# Fitting an antibody to a metal-sensitive repressor

A lone tyrosine stands out among the many charged side chains of this helical binding site. It belongs to a metal-sensitive transcriptional repressor from the Bacteroidota/Chlorobiota group, and the binder is an antibody Fv. Every structure and binding outcome here is predicted, and nothing has been measured.

Target, possibly a single domain: MIPKDLTKDIKTRLQSIKGQVEGLIKMLDEGKDPEKILLQFKAAQKGLDKAHYLLLDEAYRKALAIKISETVEACPGIVVTKTA

Starting antibody: VH: EVKLHQSGAELVNPGASVKISCKAPGYSESFSSAEWVKQRPGHGLEWIGEILPRPGDANYNEKFKDKATFTADTSSNTAYMQLSSLTSDDSAVYYCAKAVGYYWGQGTTVTVSS VL: DIELTQSPSSMYASLGERVTITCKASQDIFNSLNWFQQKPGKSPKTLIYHAKKLDDGVPSRFSGSGSGQDYSLIISSLEFEDMGIYYCLQRYVGLSTFGGGTKLELK

Backbone model:
């Protein structure tokens, strides 16, 4: 389960990106300068990359914690301090 | 309720630097982003920028890009902001927030003497 | 650069009164707006995400409305604990900006 605070962080970023995509469509409909459209396109991509990284980092940490737990069970002599 | 702890008040000379820390409680498993906010006495809030736990992944308000530098230590869940070349305009309370404002620090008062 | 203009800059209101605070953006921000409360001597506290979504533990007398460039924070029935300064913040592009704030005082 993704922690509540991380969920809010990622969701807030995704909601902003949704707005940026709506803004890109509006800029295209209004015939805005292609250079300005490209800049906002880049901003949306950058925002999505950041949201994606936050989730990947959490998934990686969770996978690592499972791996350590499995090693401790297989090797009872190993002393490991785990955080709750 | 989880609250962020910021380092204590600073009284510094003009031209100096200061580094403010912002720490989440020790057992938080979240590596949420951190953001920094400035509030001068009698003024509103100013957004300085944000940092993700990924090294080098910081966004700065253009007004502060030559003033503030963000770092983070994900193992201790601590974010840092360094303010350089301090002037009287930098005298303010500085707040940290994590997870897009889900948690807030108590604020750190920086006073630049004349 | 997205500018947020809050109105009014300060106001007095009576207990039980409906209070409306506005935030106007210099461009469409597609509901990418948060509202914050700061009580005297305290840190800011988030009230609303994404224009209308109440944060956990925020009393239901608070609500958000609006779209496009025009957003409002509404307190349906003012309580004593609601005194303080209210800020909007746009989160539409990566460089967020705050509004100037609205000071709410008891009449």
């Amino acid at each position: 389960m993704i922690p509540k605070d991380l969920t809010k962080d990622i969701k807030t970023r995704l909601q902003s990106i949704k707005g940026q995509v709506e803004g890109l469509i509006k800029m295209l409909d209004e015939g805005k300068d292609p250079e300005k459209i490209l800049l906002q396109f880049k901003a949306a991509q950058k925002g999505l990359d950041k949201a994606h990284y936050l989730l990947l980092d959490e998934a990686y940490r969770k996978a690592l914690a499972i791996k350590i737990s499995e090693t401790v069970e297989a090797c009872p002599g190993i002393v490991v301090t785990k955080t709750a | 309720e989880v609250k962020l702890h910021q380092s204590g008040a600073e009284l510094v000379n003009p031209g100096a630097s200061v580094k403010i820390s912002c720490k989440a409680p020790g057992y938080s498993e979240s590596f949420s982003s951190a953001e920094w906010v400035k509030q001068r006495p009698g003024h509103g809030l100013e957004w300085i920028g944000e940092i993700l736990p990924r090294p080098g992944d910081a966004n700065y308000n253009e007004k502060f890009k030559d003033k503030a530098t963000f770092t983070a230590d994900t193992s201790s869940n601590t974010a840092y902001m360094q303010l350089s070349s301090l002037t009287s305009d930098d005298s303010a309370v500085y707040y940290c927030a994590k997870a897009v404002g889900y948690y807030w620090g108590q604020g750190t008062t920086v006073t630049v003497s004349s | 650069d997205i500018e947020l203009t809050q109105s009014p800059s300060s106001m007095y209101a009576s207990l039980g009164e409906r209070v409306t605070i506005t935030c106007k953006a210099s461009q469409d921000i597609f509901n990418s707006l948060n509202w914050f409360q700061q009580k005297p001597g305290k840190s800011p506290k988030t009230l609303i995400y994404h224009a209308k979504k109440l944060d956990d533990g925020v009393p239901s007398r608070f609500s958000g409305s609006g779209s496009g460039q025009d957003y409002s924070l509404i307190i349906s029935s003012l309580e004593f604990e609601d005194m303080g300064i209210y800020y909007c913040l746009q989160r539409y592009v990566g460089l967020s900006t705050f509004g100037g704030g609205t000071k709410l005082e008891l009449k």

Antibody residues are labelled heavy or light and numbered sequentially along each chain; unlabelled residues are the target's. Each round mutates the baseline, the best design so far.

## Round 1: light histidine 50 to glutamine, arginine 91 to threonine, tyrosine 92 to leucine

Light His50 touches Gln15, the light Arg91 backbone bonds to Ser16, and light Tyr92 meets Gly19, Gln20 and Gln40. Replacing them brings a large predicted loss. No reliable pose emerges to explain it.

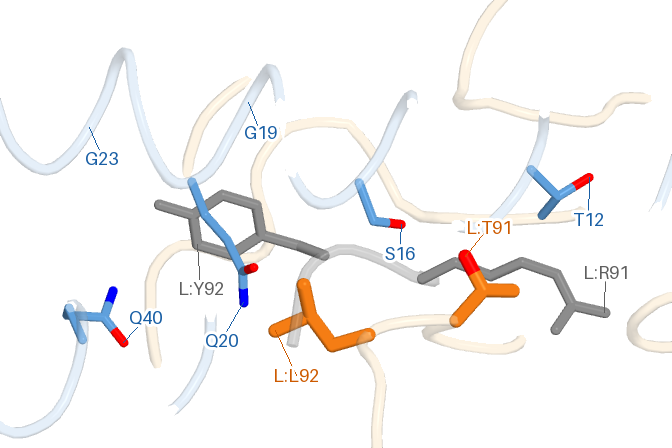
Light tyrosine 92 to leucine and arginine 91 to threonine near Ser16, Gln20 and Gln40, with old side chains gray, new ones orange and target residues blue. These views use one predicted model apiece and draw its polar contacts as dashes; a bond that most other predictions lack is treated as absent in the text.

## Round 2: heavy serine 30 to threonine, serine 32 to asparagine, tyrosine 102 to arginine

Heavy Ser30 hydrogen-bonds to Asp5, heavy Ser32 grazes that helix, and heavy Tyr102 rests against Lys4, Asp5 and Lys8. Computed binding goes down, and the complex is too uncertain to interpret.

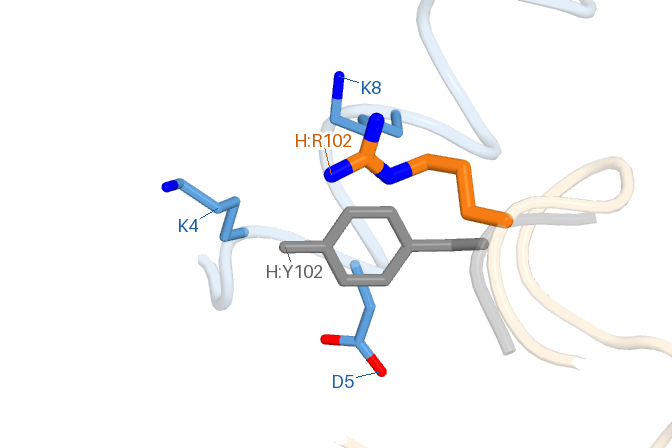
Heavy tyrosine 102 to arginine, overlaid on the earlier pose beside Lys4, Asp5 and Lys8.

## Round 3: heavy serine 32 to tyrosine, tyrosine 102 to phenylalanine; light serine 32 to asparagine

Both serines only skim the target, while heavy Tyr102 lies along Lys4, Asp5 and Lys8. The modelled interface improves, making this the baseline.

Heavy Tyr32 packs against Leu6, heavy Phe102 retains Lys8, and light Asn32 hydrogen-bonds to the Ser16 backbone. Heavy Lys98 gains a salt bridge to Asp5. Replacing the serines probably fills gaps, offsetting hydrogen bonds lost at heavy Ser33 and heavy Asn59.

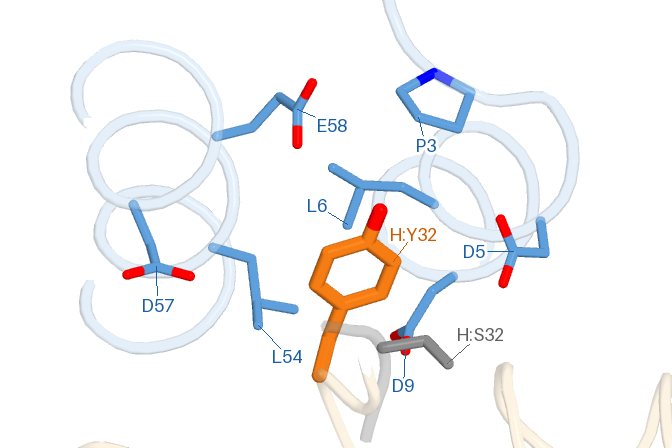
Heavy serine 32 to tyrosine, near Asp5, Leu6 and Glu58.

## Round 4: heavy tyrosine 103 to aspartate; light asparagine 32 to lysine, tyrosine 92 to valine

Heavy Tyr103 contacts Asp5, light Asn32 bonds to Ser16, and light Tyr92 to Gln20 and Gln40. Predicted affinity is far lower. Without a dependable pose, repulsion between the new aspartate and Asp5 remains a guess.

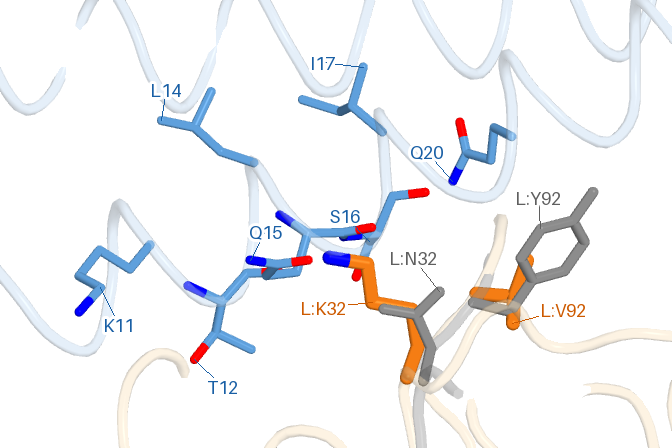
Light tyrosine 92 to valine and asparagine 32 to lysine, overlaid on the earlier pose near Ser16 and Gln20.

## Round 5: heavy serine 28 to threonine, tyrosine 103 to histidine; light asparagine 32 to lysine

Heavy Ser28 has no stable partner, heavy Tyr103 touches Asp5, and light Asn32 holds the Ser16 backbone. The modelled interface deteriorates sharply. Heavy His103 hydrogen-bonds to Asp5 and light Lys32 to Gln15, but lysine may be too long to preserve asparagine's backbone bond.

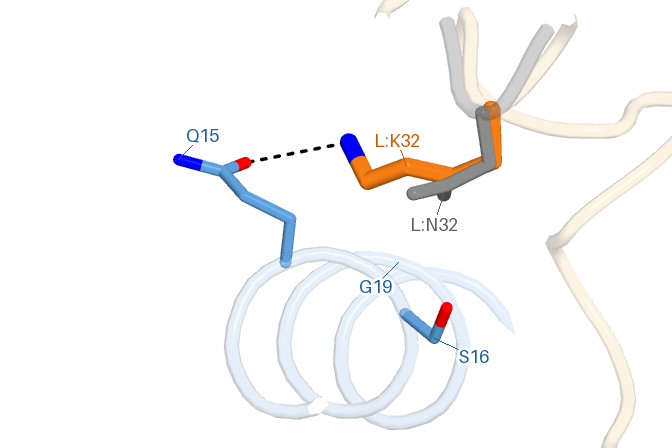
Light asparagine 32 to lysine, beside Gln15, Ser16 and Gly19.

## Round 6: heavy serine 28 to glutamine, aspartate 57 to proline; light aspartate 28 to asparagine

Heavy Ser28 is unengaged, heavy Asp57 brushes Lys50, and light Asp28 pairs with Lys26. The combination is predicted to be deleterious. Heavy Pro57 gains packing against Tyr53, but neutral light Asn28 gives up the salt bridge, a plausible cost.

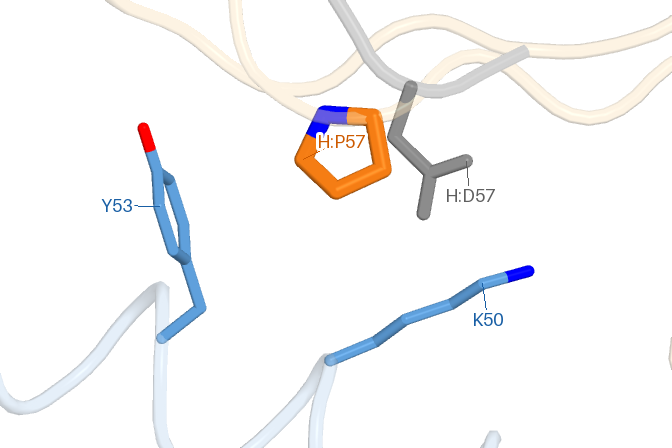
Heavy aspartate 57 to proline, beside Lys50 and Tyr53.

## Round 7: heavy serine 30 to tryptophan; light tyrosine 92 to serine

In the baseline, heavy Ser30 bonds to Arg61, and light Tyr92 covers Gly19 and Gln20 while reaching Gln40. Computed binding goes down steeply. Heavy Trp30 finds Asp57, Tyr60 and Arg61, but light Ser92 hardly reaches Gln20. Losing the ring may loosen the light chain, whose links to Lys26 and the Ser16 backbone also break.

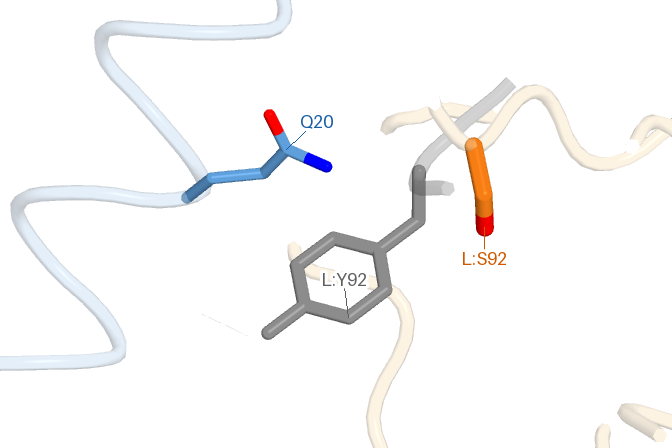
Light tyrosine 92 to serine beside Gln20, with the old binder overlaid on the new pose.

## Round 8: heavy proline 55 to lysine; light arginine 91 to leucine

Heavy Pro55 leans on Tyr53, and light Arg91 bonds to Ser16 through its backbone. The result is a predicted gain, and both mutations carry forward.

Heavy Lys55 keeps the packing and adds a backbone hydrogen bond to Tyr53, perhaps because removing proline frees the loop. Light Leu91 preserves the Ser16 bond, which needs no arginine side chain. Either mutation could be responsible.

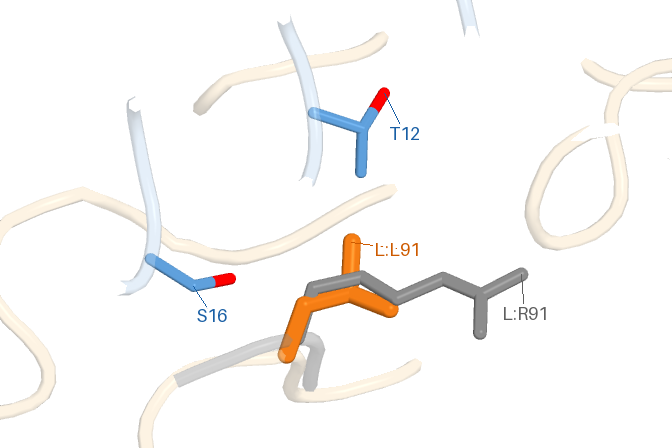
Light arginine 91 to leucine, beside Thr12 and Ser16.

## Round 9: heavy lysine 55 to tyrosine, alanine 99 to phenylalanine; light valine 93 to isoleucine

The original residues touch Tyr53, Asp9 and Gln20, respectively. Predicted affinity is lower. Each larger side chain packs more widely, yet heavy Ser33 loses its Asp9 bond and heavy Lys98 its Asp5 salt bridge. Bulk seems to displace useful polar contacts.

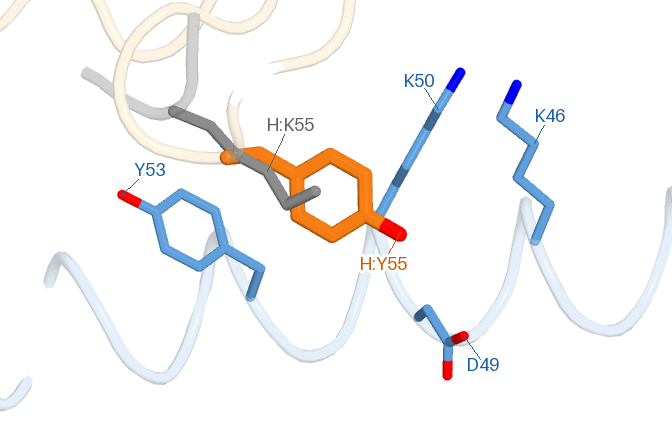
Heavy lysine 55 to tyrosine, near Asp49, Lys50 and Tyr53.

## Round 10: heavy arginine 54 to aspartate, valine 100 to asparagine; light leucine 91 to serine

Heavy Arg54 pairs with Asp57 despite nearby Arg61, heavy Val100 touches Thr12, and light Leu91 bonds to Ser16. A large predicted loss follows. The Thr12 and Ser16 contacts survive, but heavy Asp54 pairs with Lys50 and heavy Lys55 leaves Tyr53, suggesting that charge reversal pulls the loop aside.

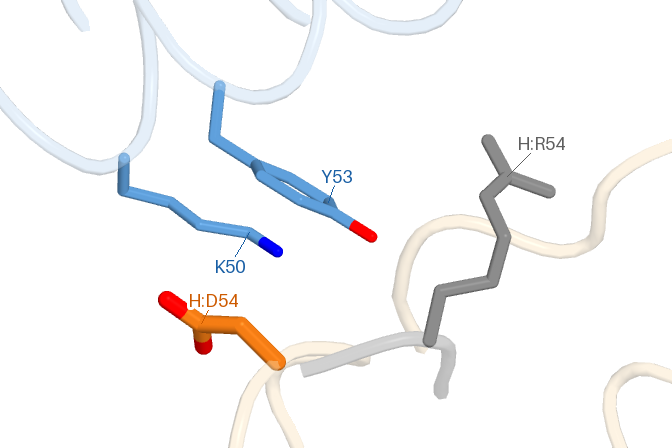
Heavy arginine 54 to aspartate near Lys50 and Tyr53, with the old binder overlaid on the new pose.

## Round 11: heavy leucine 52 to arginine, valine 100 to proline; light aspartate 56 to alanine

Heavy Leu52 nestles among Lys50, Tyr53 and Leu54, heavy Val100 meets Thr12, and light Asp56 bridges Lys4 and Lys8. The set is predicted to be strongly deleterious. No trustworthy pose results, though a more positive antibody plausibly suits these lysines poorly.

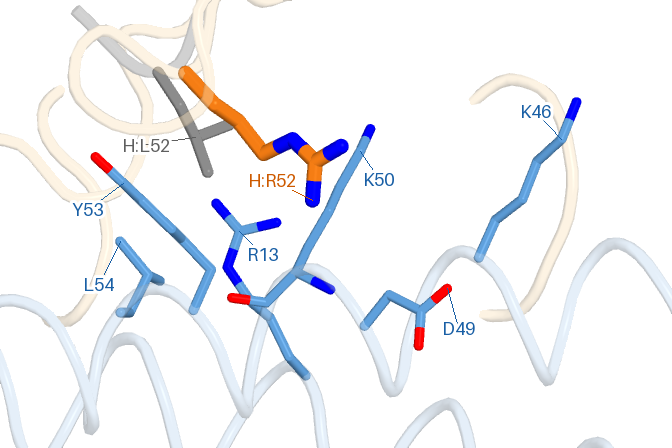
Heavy leucine 52 to arginine, overlaid on the earlier pose near Lys50, Tyr53 and Leu54.

## Round 12: heavy valine 100 to serine; light valine 93 to asparagine

These valines contact Thr12 and Gln20, respectively. The change is predicted to be roughly neutral, so the baseline stays. Heavy Ser100 still meets Thr12, while light Asn93 makes only glancing contacts. Neither valine appears essential.

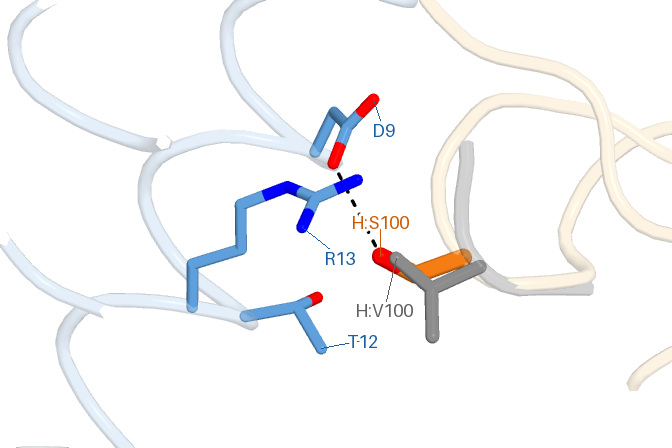
Heavy valine 100 to serine, near Asp9, Thr12 and Arg13.

## Round 13: heavy arginine 54 to tyrosine, phenylalanine 102 to isoleucine; light phenylalanine 30 to tyrosine

Heavy Arg54 pairs with Asp57, heavy Phe102 touches Lys8, and light Phe30 covers Gly19, Glu22 and Gly23. The modelled interface deteriorates. The replacements keep those neighbours, but heavy Tyr54 cannot form a salt bridge, which may explain the decline.

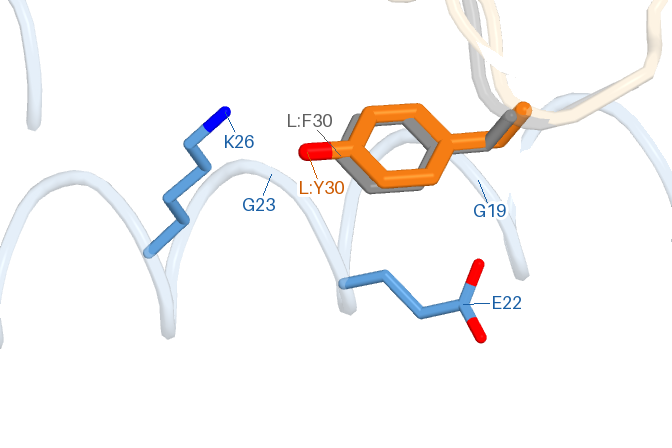
Light phenylalanine 30 to tyrosine, near Gly19, Glu22 and Gly23.

## Round 14: heavy serine 33 to proline; light aspartate 28 to isoleucine, phenylalanine 30 to threonine

Heavy Ser33 bonds to Asp9, light Asp28 pairs with Lys26, and light Phe30 lies over Gly19 and Gly23. Predicted affinity is much lower. The pose is unresolved, but the mutations remove the hydroxyl, charge and ring that probably sustain those contacts.

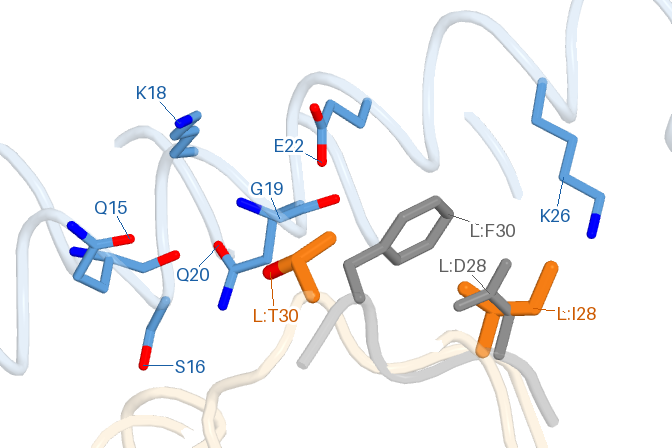
Light phenylalanine 30 to threonine and aspartate 28 to isoleucine, overlaid on the earlier pose near Gly19, Glu22 and Lys26.

## Round 15: heavy lysine 98 to arginine; light asparagine 32 to arginine, leucine 91 to isoleucine

Heavy Lys98 pairs with Asp5, and both light residues bond to Ser16. Computed binding goes down sharply. Light Ile91 keeps its bond, but heavy Arg98 disengages and light Arg32 turns to Gln15. As with lysine earlier, a long cation may fit light position 32 badly.

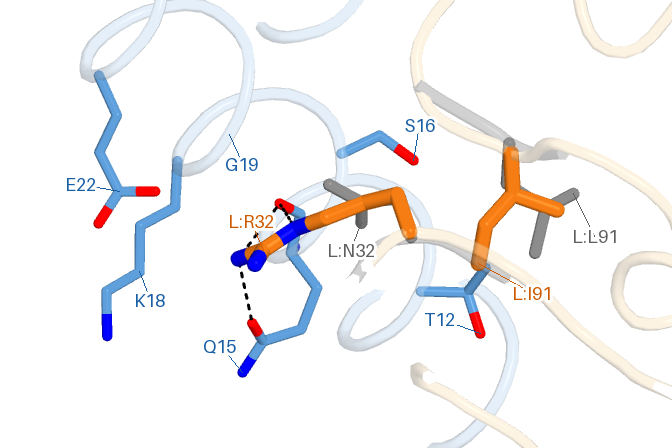
Light asparagine 32 to arginine and leucine 91 to isoleucine, near Gln15, Ser16 and Gly19.

## Round 16: heavy valine 100 to alanine; light phenylalanine 30 to tyrosine, glycine 94 to glutamate

Heavy Val100 touches Thr12, light Phe30 covers Gly19, Glu22 and Gly23, and light Gly94 has no lasting contact. Predicted affinity is higher, and this becomes the baseline.

Heavy Ala100 and light Tyr30 keep the existing packing, while light Glu94 forms salt bridges with Lys46 and Lys50. That pairing is the likeliest benefit, though it is never tested alone, and light Asp56 loses its bridge to Lys8.

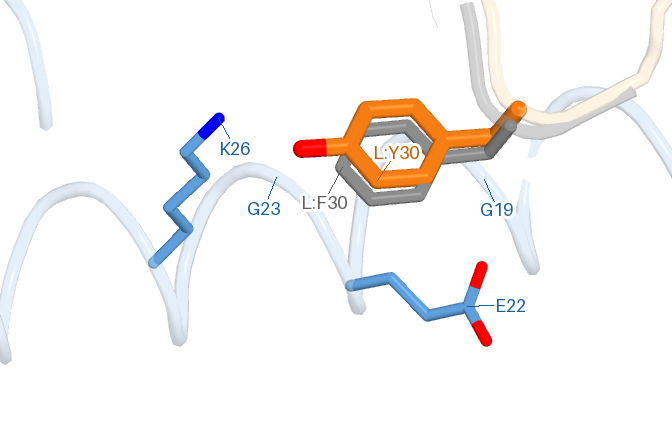
Light phenylalanine 30 to tyrosine, beside Gly19, Glu22, Gly23 and Lys26.

## Round 17: heavy phenylalanine 31 to leucine, alanine 100 to serine; light aspartate 55 to glutamate

Heavy Phe31 now lacks a steady partner, heavy Ala100 touches Thr12, and light Asp55 pairs with Lys8. Computed binding is about unchanged, and the baseline stands. The replacements reproduce those contacts, which probably explains the tie.

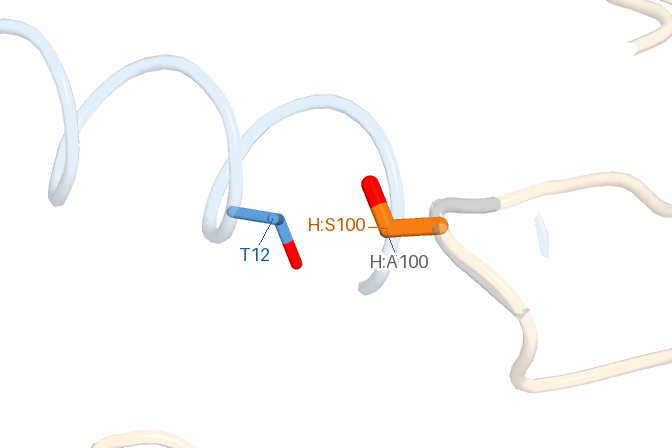
Heavy alanine 100 to serine, beside Thr12.

## What this target wants

The round 16 design is the best overall, combining the mutations of rounds 3, 8 and 16 for a large predicted gain over the start.

Final antibody: VH: EVKLHQSGAELVNPGASVKISCKAPGYSESFYSAEWVKQRPGHGLEWIGEILPRKGDANYNEKFKDKATFTADTSSNTAYMQLSSLTSDDSAVYYCAKAAGFYWGQGTTVTVSS VL: DIELTQSPSSMYASLGERVTITCKASQDIYNNLNWFQQKPGKSPKTLIYHAKKLDDGVPSRFSGSGSGQDYSLIISSLEFEDMGIYYCLQLYVELSTFGGGTKLELK

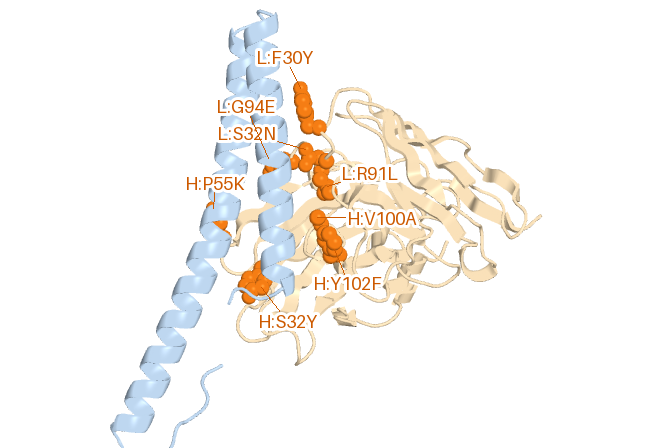
The final complex, with the target pale blue, the antibody pale orange and mutated side chains as orange spheres.

The predictions favor aromatic rings at light 30 and 92, where Gly19 and Gly23 leave room on the helix, and at heavy 32 against Leu6. They also favor locally matched charges: heavy Lys98 at Asp5, heavy Arg54 at Asp57, heavy Glu50 at Arg13, and acids at light 55, 56 and 94 facing lysines. Hydrogen bonds complete the modelled fit, from light Asn32 to Ser16, heavy Ser33 to Asp9, and the heavy Lys55 backbone to Tyr53. Heavy 100 accepts valine, alanine or serine.

Predicted losses accompany replacing light Tyr92, putting long cations at light 32, and trading salt bridges for bulk. Because mutations arrive in groups, each of these preferences remains an inference.